Side-chain substitutions in a minibinder against a nucleotidyltransferase domain-containing protein

The starting design was a 67-residue helical minibinder directed against a nucleotidyltransferase domain-containing protein. All structures and outcomes described here were computational predictions, not measurements.

Target sequence: MRVERVLREFVEECKKRFGENLVSVVLFGSRVKGYASEFSDYDVLIIAKDLPDIKERLDLVSSIEDKIFEKYRIKISSILLEPEEIFEPINPLLFGVLTGHKVLFGREKFNENLSKAKKWIDKMDPVYFEGGREWRIKDLI

Starting binder sequence: MKMTLRKSRKLARTLLKKYGAETFAEGIKDIYPRYNNAEAIAELIRNGTEEQLEKASDAVLEFVAAQ

The predicted pose of the binder on its target:
Amino acid sequence: MRVERVLREFVEECKKRFGENLVSVVLFGSRVKGYASEFSDYDVLIIAKDLPDIKERLDLVSSIEDKIFEKYRIKISSILLEPEEIFEPINPLLFGVLTGHKVLFGREKFNENLSKAKKWIDKMDPVYFEGGREWRIKDLI
Amino acid sequence: MKMTLRKSRKLARTLLKKYGAETFAEGIKDIYPRYNNAEAIAELIRNGTEEQLEKASDAVLEFVAAQ
Repeated sequence: MRVERVLREFVEECKKRFGENLVSVVLFGSRVKGYASEFSDYDVLIIAKDLPDIKERLDLVSSIEDKIFEKYRIKISSILLEPEEIFEPINPLLFGVLTGHKVLFGREKFNENLSKAKKWIDKMDPVYFEGGREWRIKDLI
Repeated sequence: MKMTLRKSRKLARTLLKKYGAETFAEGIKDIYPRYNNAEAIAELIRNGTEEQLEKASDAVLEFVAAQ
């Protein structure tokens, strides 16, 4: 209950920051896959349109993360990407998300994009390690 | 570029997640050749100085831009 409320507040801060450009917010990593300790971060993928260069994005999410930490003492470790950066071309992060995730915002759009990416990924014959915590494409291992 | 250790680590982790360990390793092979796999790169991100992480991230970005 407490964490779900915190994650809902994180999503509302993302909505304030990105407005109509916010596409999806997705929880992934150890907190979804069951490997988390009480000290583990909450790994969150934020997908949004019309983002600045990757270095400039760091400040966009750090302020939201800091607000949540100061209020709740919960560490959220977010990654902010455009749709083109996560669904095309192959993105190792997408493979990590495919093995376990929870959509916090934008489920319909995320599932549409995921369906397209899954078709492409299945053609690549991926290999997953350590219960989905890491992956390799078979030909590249 | 002037970055704190926190931001430098966040950028390196983001690039590792976005491009994967093989691409990251290839991008840094001329400056940090011993960091050549996922576990070694994670160690660099965890333990590296601000300067090491900035140089690694810039090398990865330069590498991917050239592709």

Binder helix 1 lay across a target helix and the neighboring strand. Its L11 and T14 rested on target I54, while K17 reached target I79 and L93. Binder R6, K7, K10 and K18 formed salt bridges with acidic target residues among D59, E65, D66 and E85. From helix 4, binder L61 met target I54 and binder D58 paired with target K55. Each mutant was made from, and compared with, the best design so far, termed the incumbent. Substitutions always refer to the binder.

(1) The first mutant combined M1->F, D58->N and L61->I. M1 had rested on target K55, D58 had paired with that lysine, and L61 had touched target I54. The predicted effect was negative. No reliable pose emerged, although neutralizing D58 would have removed a salt bridge.

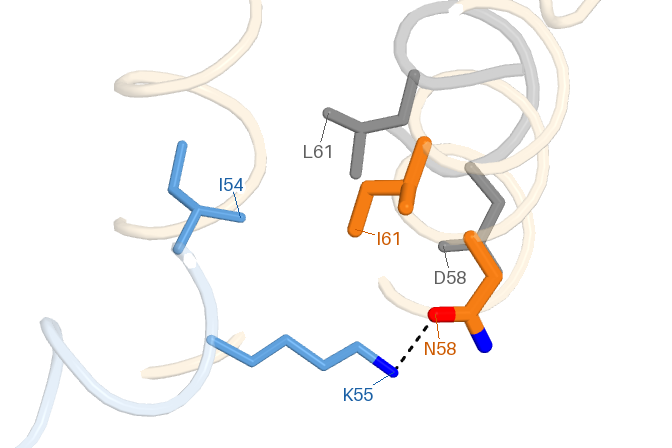
L61->I and D58->N beside target I54 and K55, with old side chains in gray, new ones in orange and target residues in blue. These views use one predicted model apiece and draw its polar contacts as dashes; the text counts only contacts that most of the models share.

(2) K10->E, K18->M and E22->D were made together. K10 had touched target L58, paired with E65 and hydrogen-bonded to the S78 backbone; K18 had paired with target E85, and E22 had no steady partner. By the model, the mutant was far less likely to bind. Its placement was uncertain, but a glutamate facing target E65 would probably be repelled.

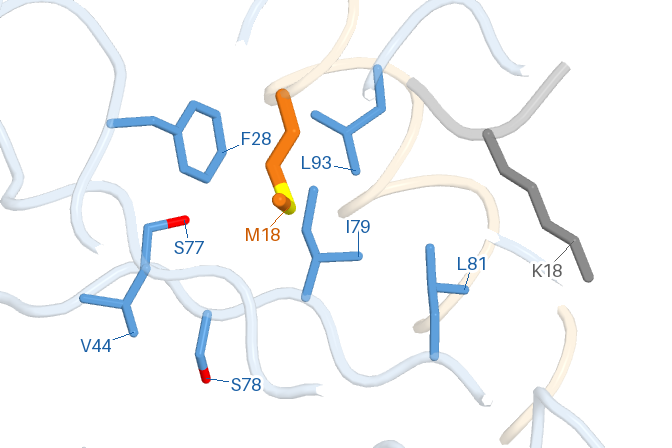
K18->M, superposed on the earlier pose, near target I79, L81 and L93.

(3) K7->R, K10->L and K18->Y replaced the lysines paired with target D59, E65 and E85, respectively. The combination was computed to be strongly unfavorable and gave no dependable pose. Arginine preserved the charge at position 7, so the neutralized positions 10 and 18 were the likelier causes.

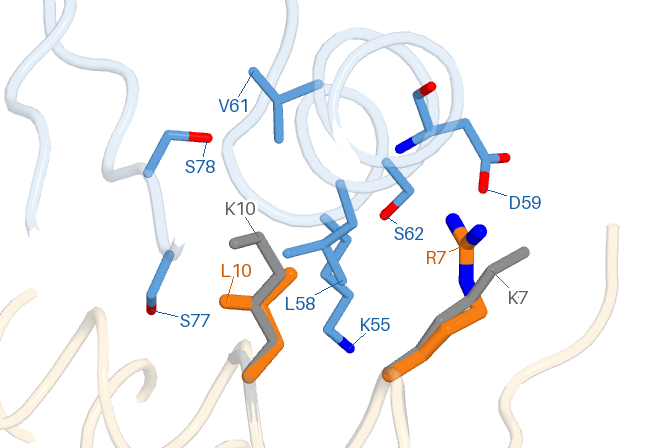
K10->L and K7->R, superposed on the earlier pose, near target L58, D59 and S78.

(4) The next mutant carried T14->L, G20->L and D58->V. T14 had rested on target I54, G20 had grazed target P92, and D58 had paired with target K55. These substitutions were expected to reduce affinity sharply. The complex was poorly defined; the lost salt bridge and added bulk in a glycine loop were both plausible costs.

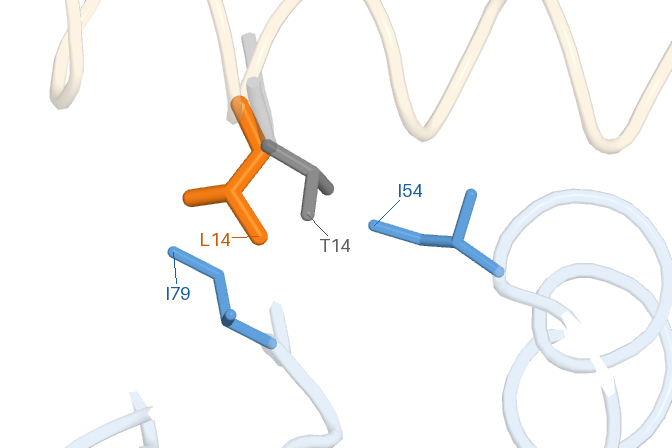
T14->L, superposed on the earlier pose, beside target I54 and I79.

(5) L15->F, K18->N and E22->M altered a marginal contact with target I54, the salt bridge to target E85 and a position without a steady partner. The predicted effect was strongly negative. No trustworthy contacts were available to explain it, though asparagine offered neither lysine's charge nor much nonpolar surface.

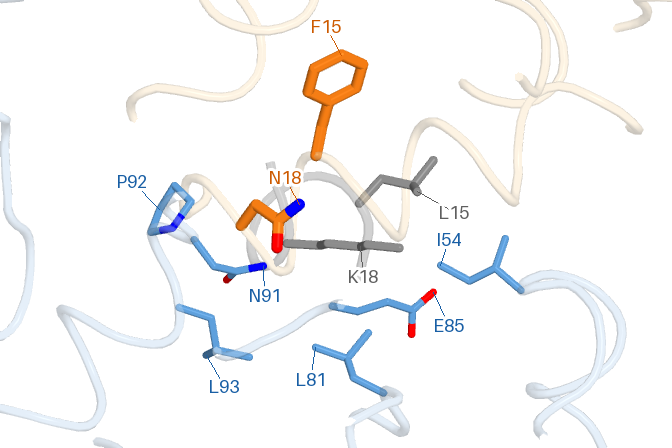
K18->N and L15->F, superposed on the earlier pose, near target I54, L81 and E85.

(6) K7->V and T14->W changed the partners of target D59 and I54, respectively. The model made binding much less likely and could not place the binder reliably. Valine could not form a salt bridge, and tryptophan may have been too large for the space between the target's helix and strand.

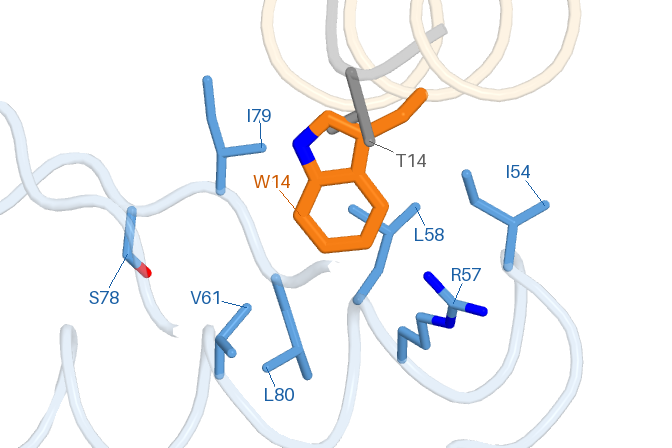
T14->W among target I54, L58, V61 and I79.

(7) M1->V and K10->V shortened the residue lying on target K55 and the lysine spanning target L58, E65 and S78. This pair was computed to be unfavorable. The pose was unresolved, but valine at position 10 could supply neither a charge nor a side-chain hydrogen bond.

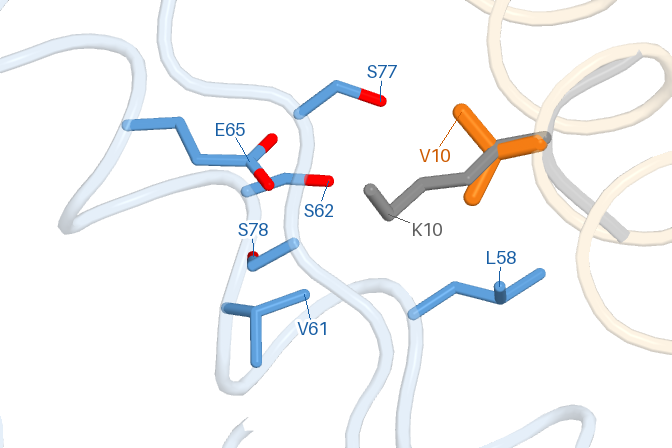
K10->V, superposed on the earlier pose, near target L58, E65 and S78.

(8) K10->E was combined with K17->D and E22->K. K10 had paired with target E65, K17 had lain against target I79 and L93, and E22 had no regular contact. A large reduction in affinity was expected, and no convincing complex formed. Besides the probable repulsion at position 10, a short carboxylate seemed ill suited to the hydrophobic surroundings of position 17.

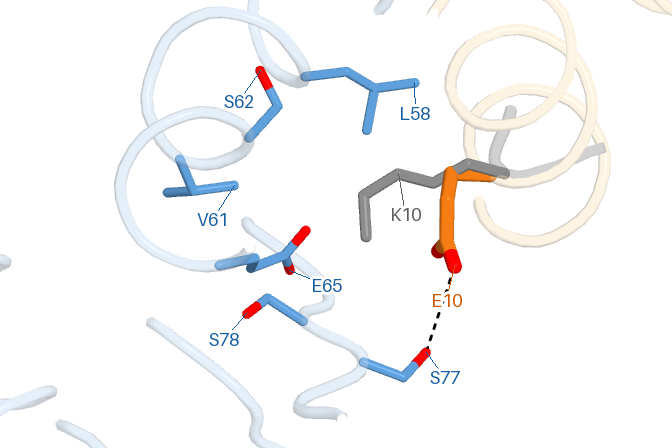
K10->E facing target L58, E65 and S78.

(9) K10->H, L11->M and T14->F all fell in the middle of helix 1. K10 had paired with target E65, L11 had covered target I54, K55 and L58, and T14 had touched target I54. The predicted effect was markedly negative, with no settled pose. The shorter, mostly neutral histidine probably replaced lysine poorly, and phenylalanine may have crowded the interface.

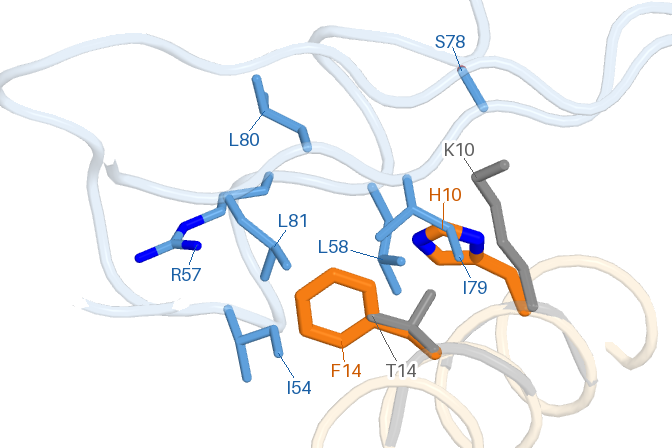
K10->H and T14->F, superposed on the earlier pose, near target I54, L58 and I79.

(10) L11->A, K17->E and K18->M affected contacts with target I54, K55 and L58, with I79 and L93, and with E85, respectively. Binding became far less likely, by the model. No pose could be trusted, but trimming L11 to alanine would have removed much of its hydrophobic packing. The starting design remained the incumbent.

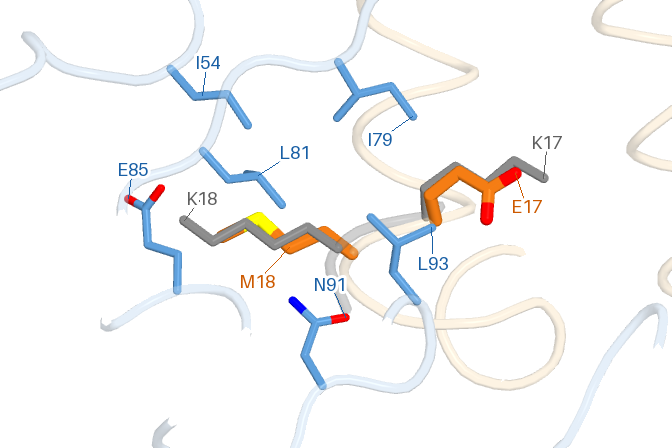
K18->M and K17->E near target I79, L81, E85 and L93.

(11) This mutant carried K10->R, T14->I and L44->F. K10 had engaged target L58, E65 and the S78 backbone, T14 had rested on target I54, and L44 in helix 3 had no steady partner. The set was computed to be strongly favorable and became the incumbent. R10 kept the lysine's contacts and added a hydrogen bond to target S78, I14 now packed against target I79, and F44 made no lasting contact. Binder R6 lost its salt bridge to target E65, and binder L11 its contact with target L58. Arginine's additional hydrogen-bond donors and isoleucine's nonpolar surface plausibly outweighed these losses, although neither substitution was tested alone.

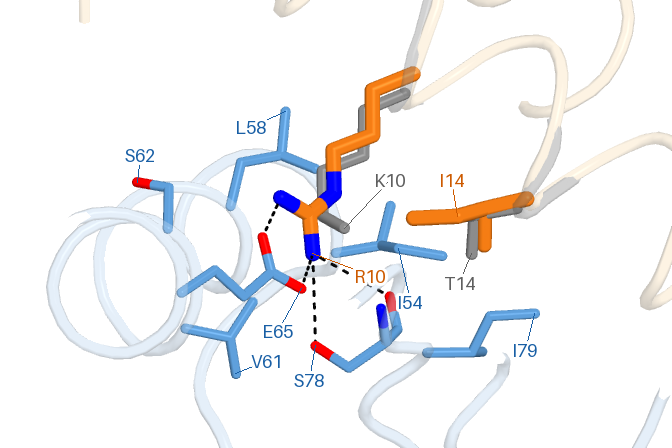
K10->R and T14->I among target L58, E65, S78 and I79.

(12) R6->E, R10->S and L61->Q followed. R6 had only brushed target D66, R10 had engaged target L58, E65 and S78, and L61 had rested on target I54. The mutant was expected to reduce affinity greatly, and its position was indeterminate. Serine presumably could not span the arginine's partners, while glutamate added negative charge beside an acidic patch.

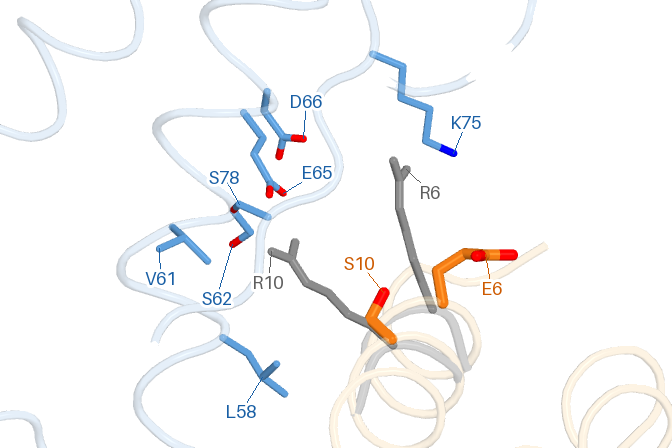
R10->S and R6->E, superposed on the earlier pose, near target E65, D66 and S78.

(13) R10->S was joined by L11->W and E54->N. R10 had linked target E65 and S78, L11 had covered target I54 and K55, and binder E54 had grazed target K55. The predicted effect was strongly negative. Without a credible pose, the loss of arginine could not be separated from possible crowding by tryptophan.

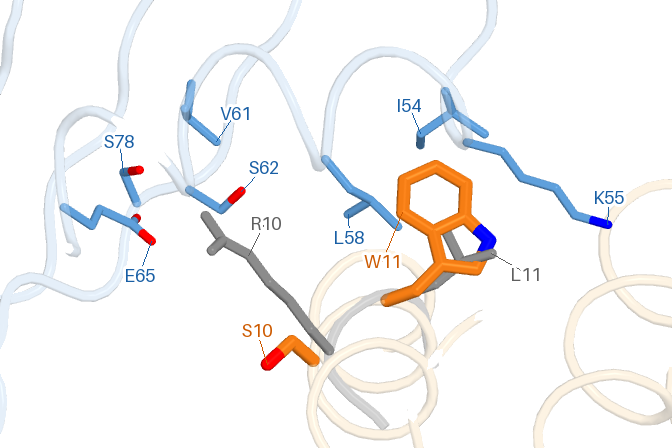
L11->W and R10->S, superposed on the earlier pose, near target I54, K55 and E65.

(14) M1->S, K2->P and K18->I changed the N-terminus and the far end of helix 1. M1 had lain on target K55, K2 had no steady partner, and K18 had touched target L81 and paired with E85. The mutant was more likely to bind, by the model, and became the incumbent. S1 hydrogen-bonded to target D59, while P2 made no stable contact. I18 packed against target I79 and L81 and formed a backbone-to-backbone hydrogen bond with L93. Compact hydrophobic packing may have been worth more than the salt bridge, though the N-terminal substitutions could also have contributed.

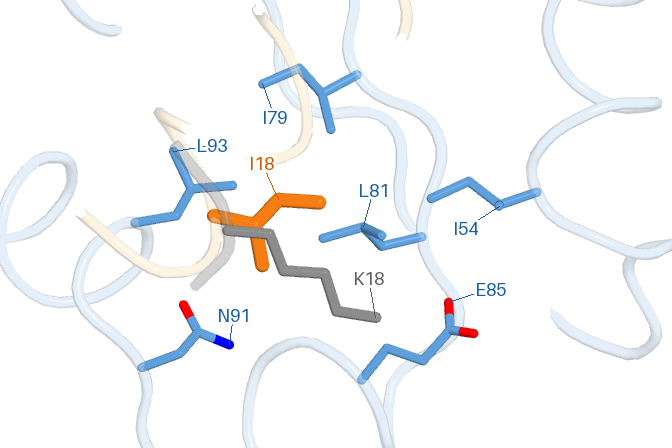
K18->I among target I79, L81, E85 and L93.

(15) I14->L and I18->T replaced the isoleucines on target I79, the latter of which also touched target L81. They were computed to be highly unfavorable, leaving no reliable pose. Leucine branches differently and threonine is smaller and more polar, so both shape and hydrophobicity may have mattered.

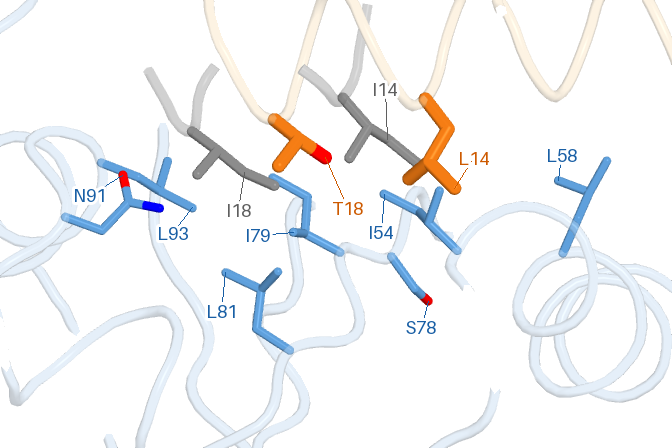
I18->T and I14->L near target I79, L81 and L93.

(16) R10->H and L61->F altered the link to target E65 and S78 and the helix 4 contact with target I54. Affinity was expected to fall steeply. The binder was not placed with confidence, but the result again suggested that histidine lacked the necessary reach and charge.

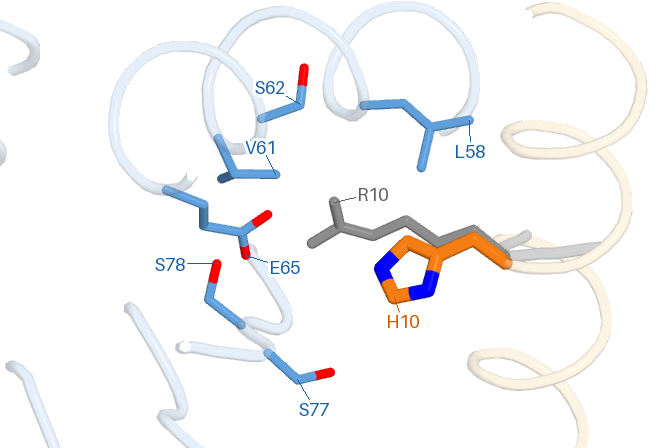
R10->H, superposed on the earlier pose, near target L58, E65 and S78.

(17) R6->K and R34->Q were introduced together. In the incumbent, R6 had formed a salt bridge with target D66, whereas loop residue R34 had no steady partner. The predicted effect was positive, and both were carried forward. Neither new residue held a contact, but binder K17 gained packing against target F28 and L93. The helix may have settled differently; the local contacts did not explain the gain.

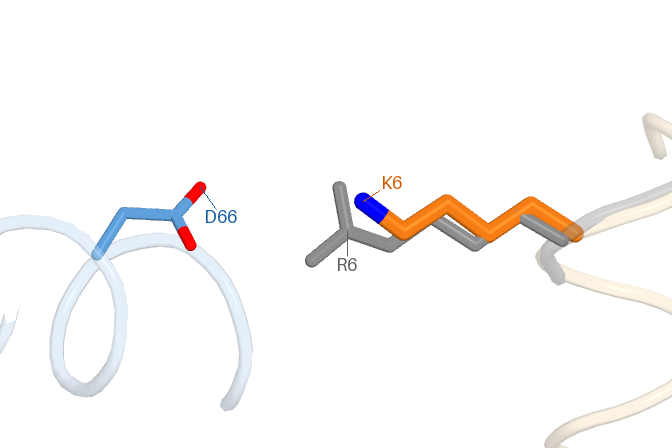
R6->K beside target D66.

(18) S1->Y, R10->M and K17->V replaced the partners of target D59, of L58, E65 and S78, and of F28, I79 and L93, respectively. The model judged binding far less likely and gave no firm pose. Methionine offered length without charge, and valine was probably too short to cover the lysine's patch.

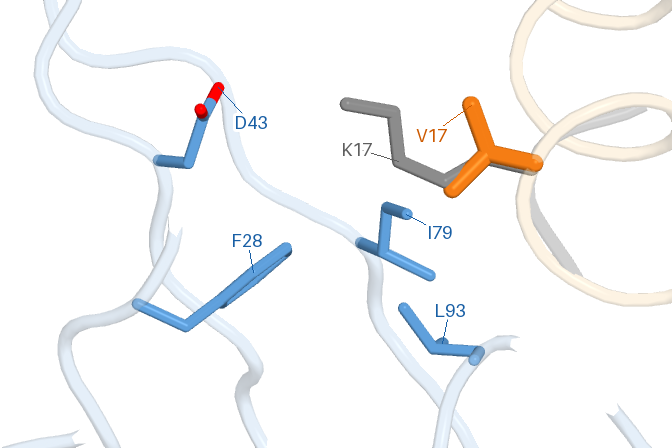
K17->V, superposed on the earlier pose, near target F28, I79 and L93.

(19) L11->I, I14->V and E54->P were combined. L11 had covered target I54 and K55, I14 had rested on target I79, and binder E54 had paired with target K55. The mutant was computed to be strongly unfavorable. I11 retained only target K55, V14 still touched target I79, and P54 lost the salt bridge. Binder S1, M3 and K17 also lost contact with target D59, L58 and F28, respectively. Poorer packing and a proline within helix 4 may together have loosened the interface.

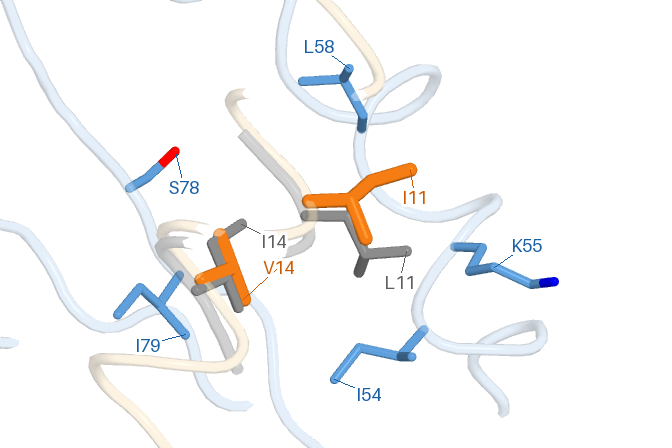
L11->I and I14->V near target I54, K55 and I79.

The best design was mutant 17, which carried M1->S, K2->P, R6->K, K10->R, T14->I, K18->I, R34->Q and L44->F. Its interface was modelled with confidence, and it was predicted to be far more likely to bind than the starting design.

Final binder sequence: SPMTLKKSRRLARILLKIYGAETFAEGIKDIYPQYNNAEAIAEFIRNGTEEQLEKASDAVLEFVAAQ

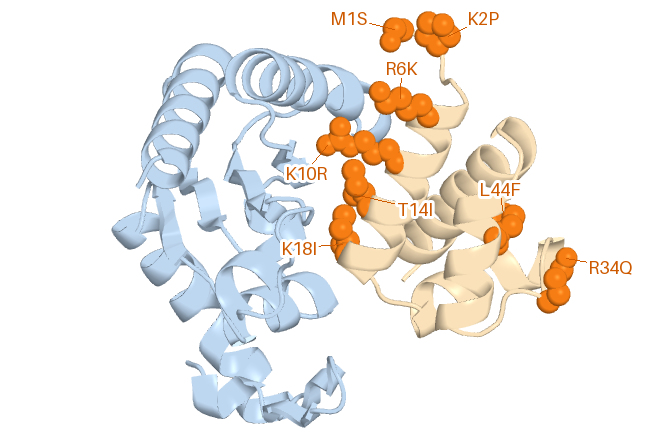
The final complex, with the target in pale blue, the binder in pale orange and side chains differing from the start as orange spheres.

Because substitutions were always made in groups, preferences at single positions remained inferences. The predictions favored a long, positively charged side chain at binder position 10, with arginine spanning target L58, E65 and the S78 backbone. They favored isoleucine at binder 14 and 18 over target I79 and, for 18, L81; leucine at binder 11 and 61 against target I54; and lysine at binder 17 along target F28, I79 and L93. Around this core, binder S1 and K7 met target D59, M3 lay on target K55 and L58, and binder E54 and D58 paired with target K55. Salt bridges to target D66 and E85 appeared dispensable. The predictions disfavored combinations that placed acidic or neutral residues at binder 10, acidic or short residues at 17, aromatics at 11 or 14, or proline at 54. Even conservative replacements of the core leucines and isoleucines appeared only in disfavored mutants, suggesting that this surface required a particular side-chain shape as well as hydrophobicity.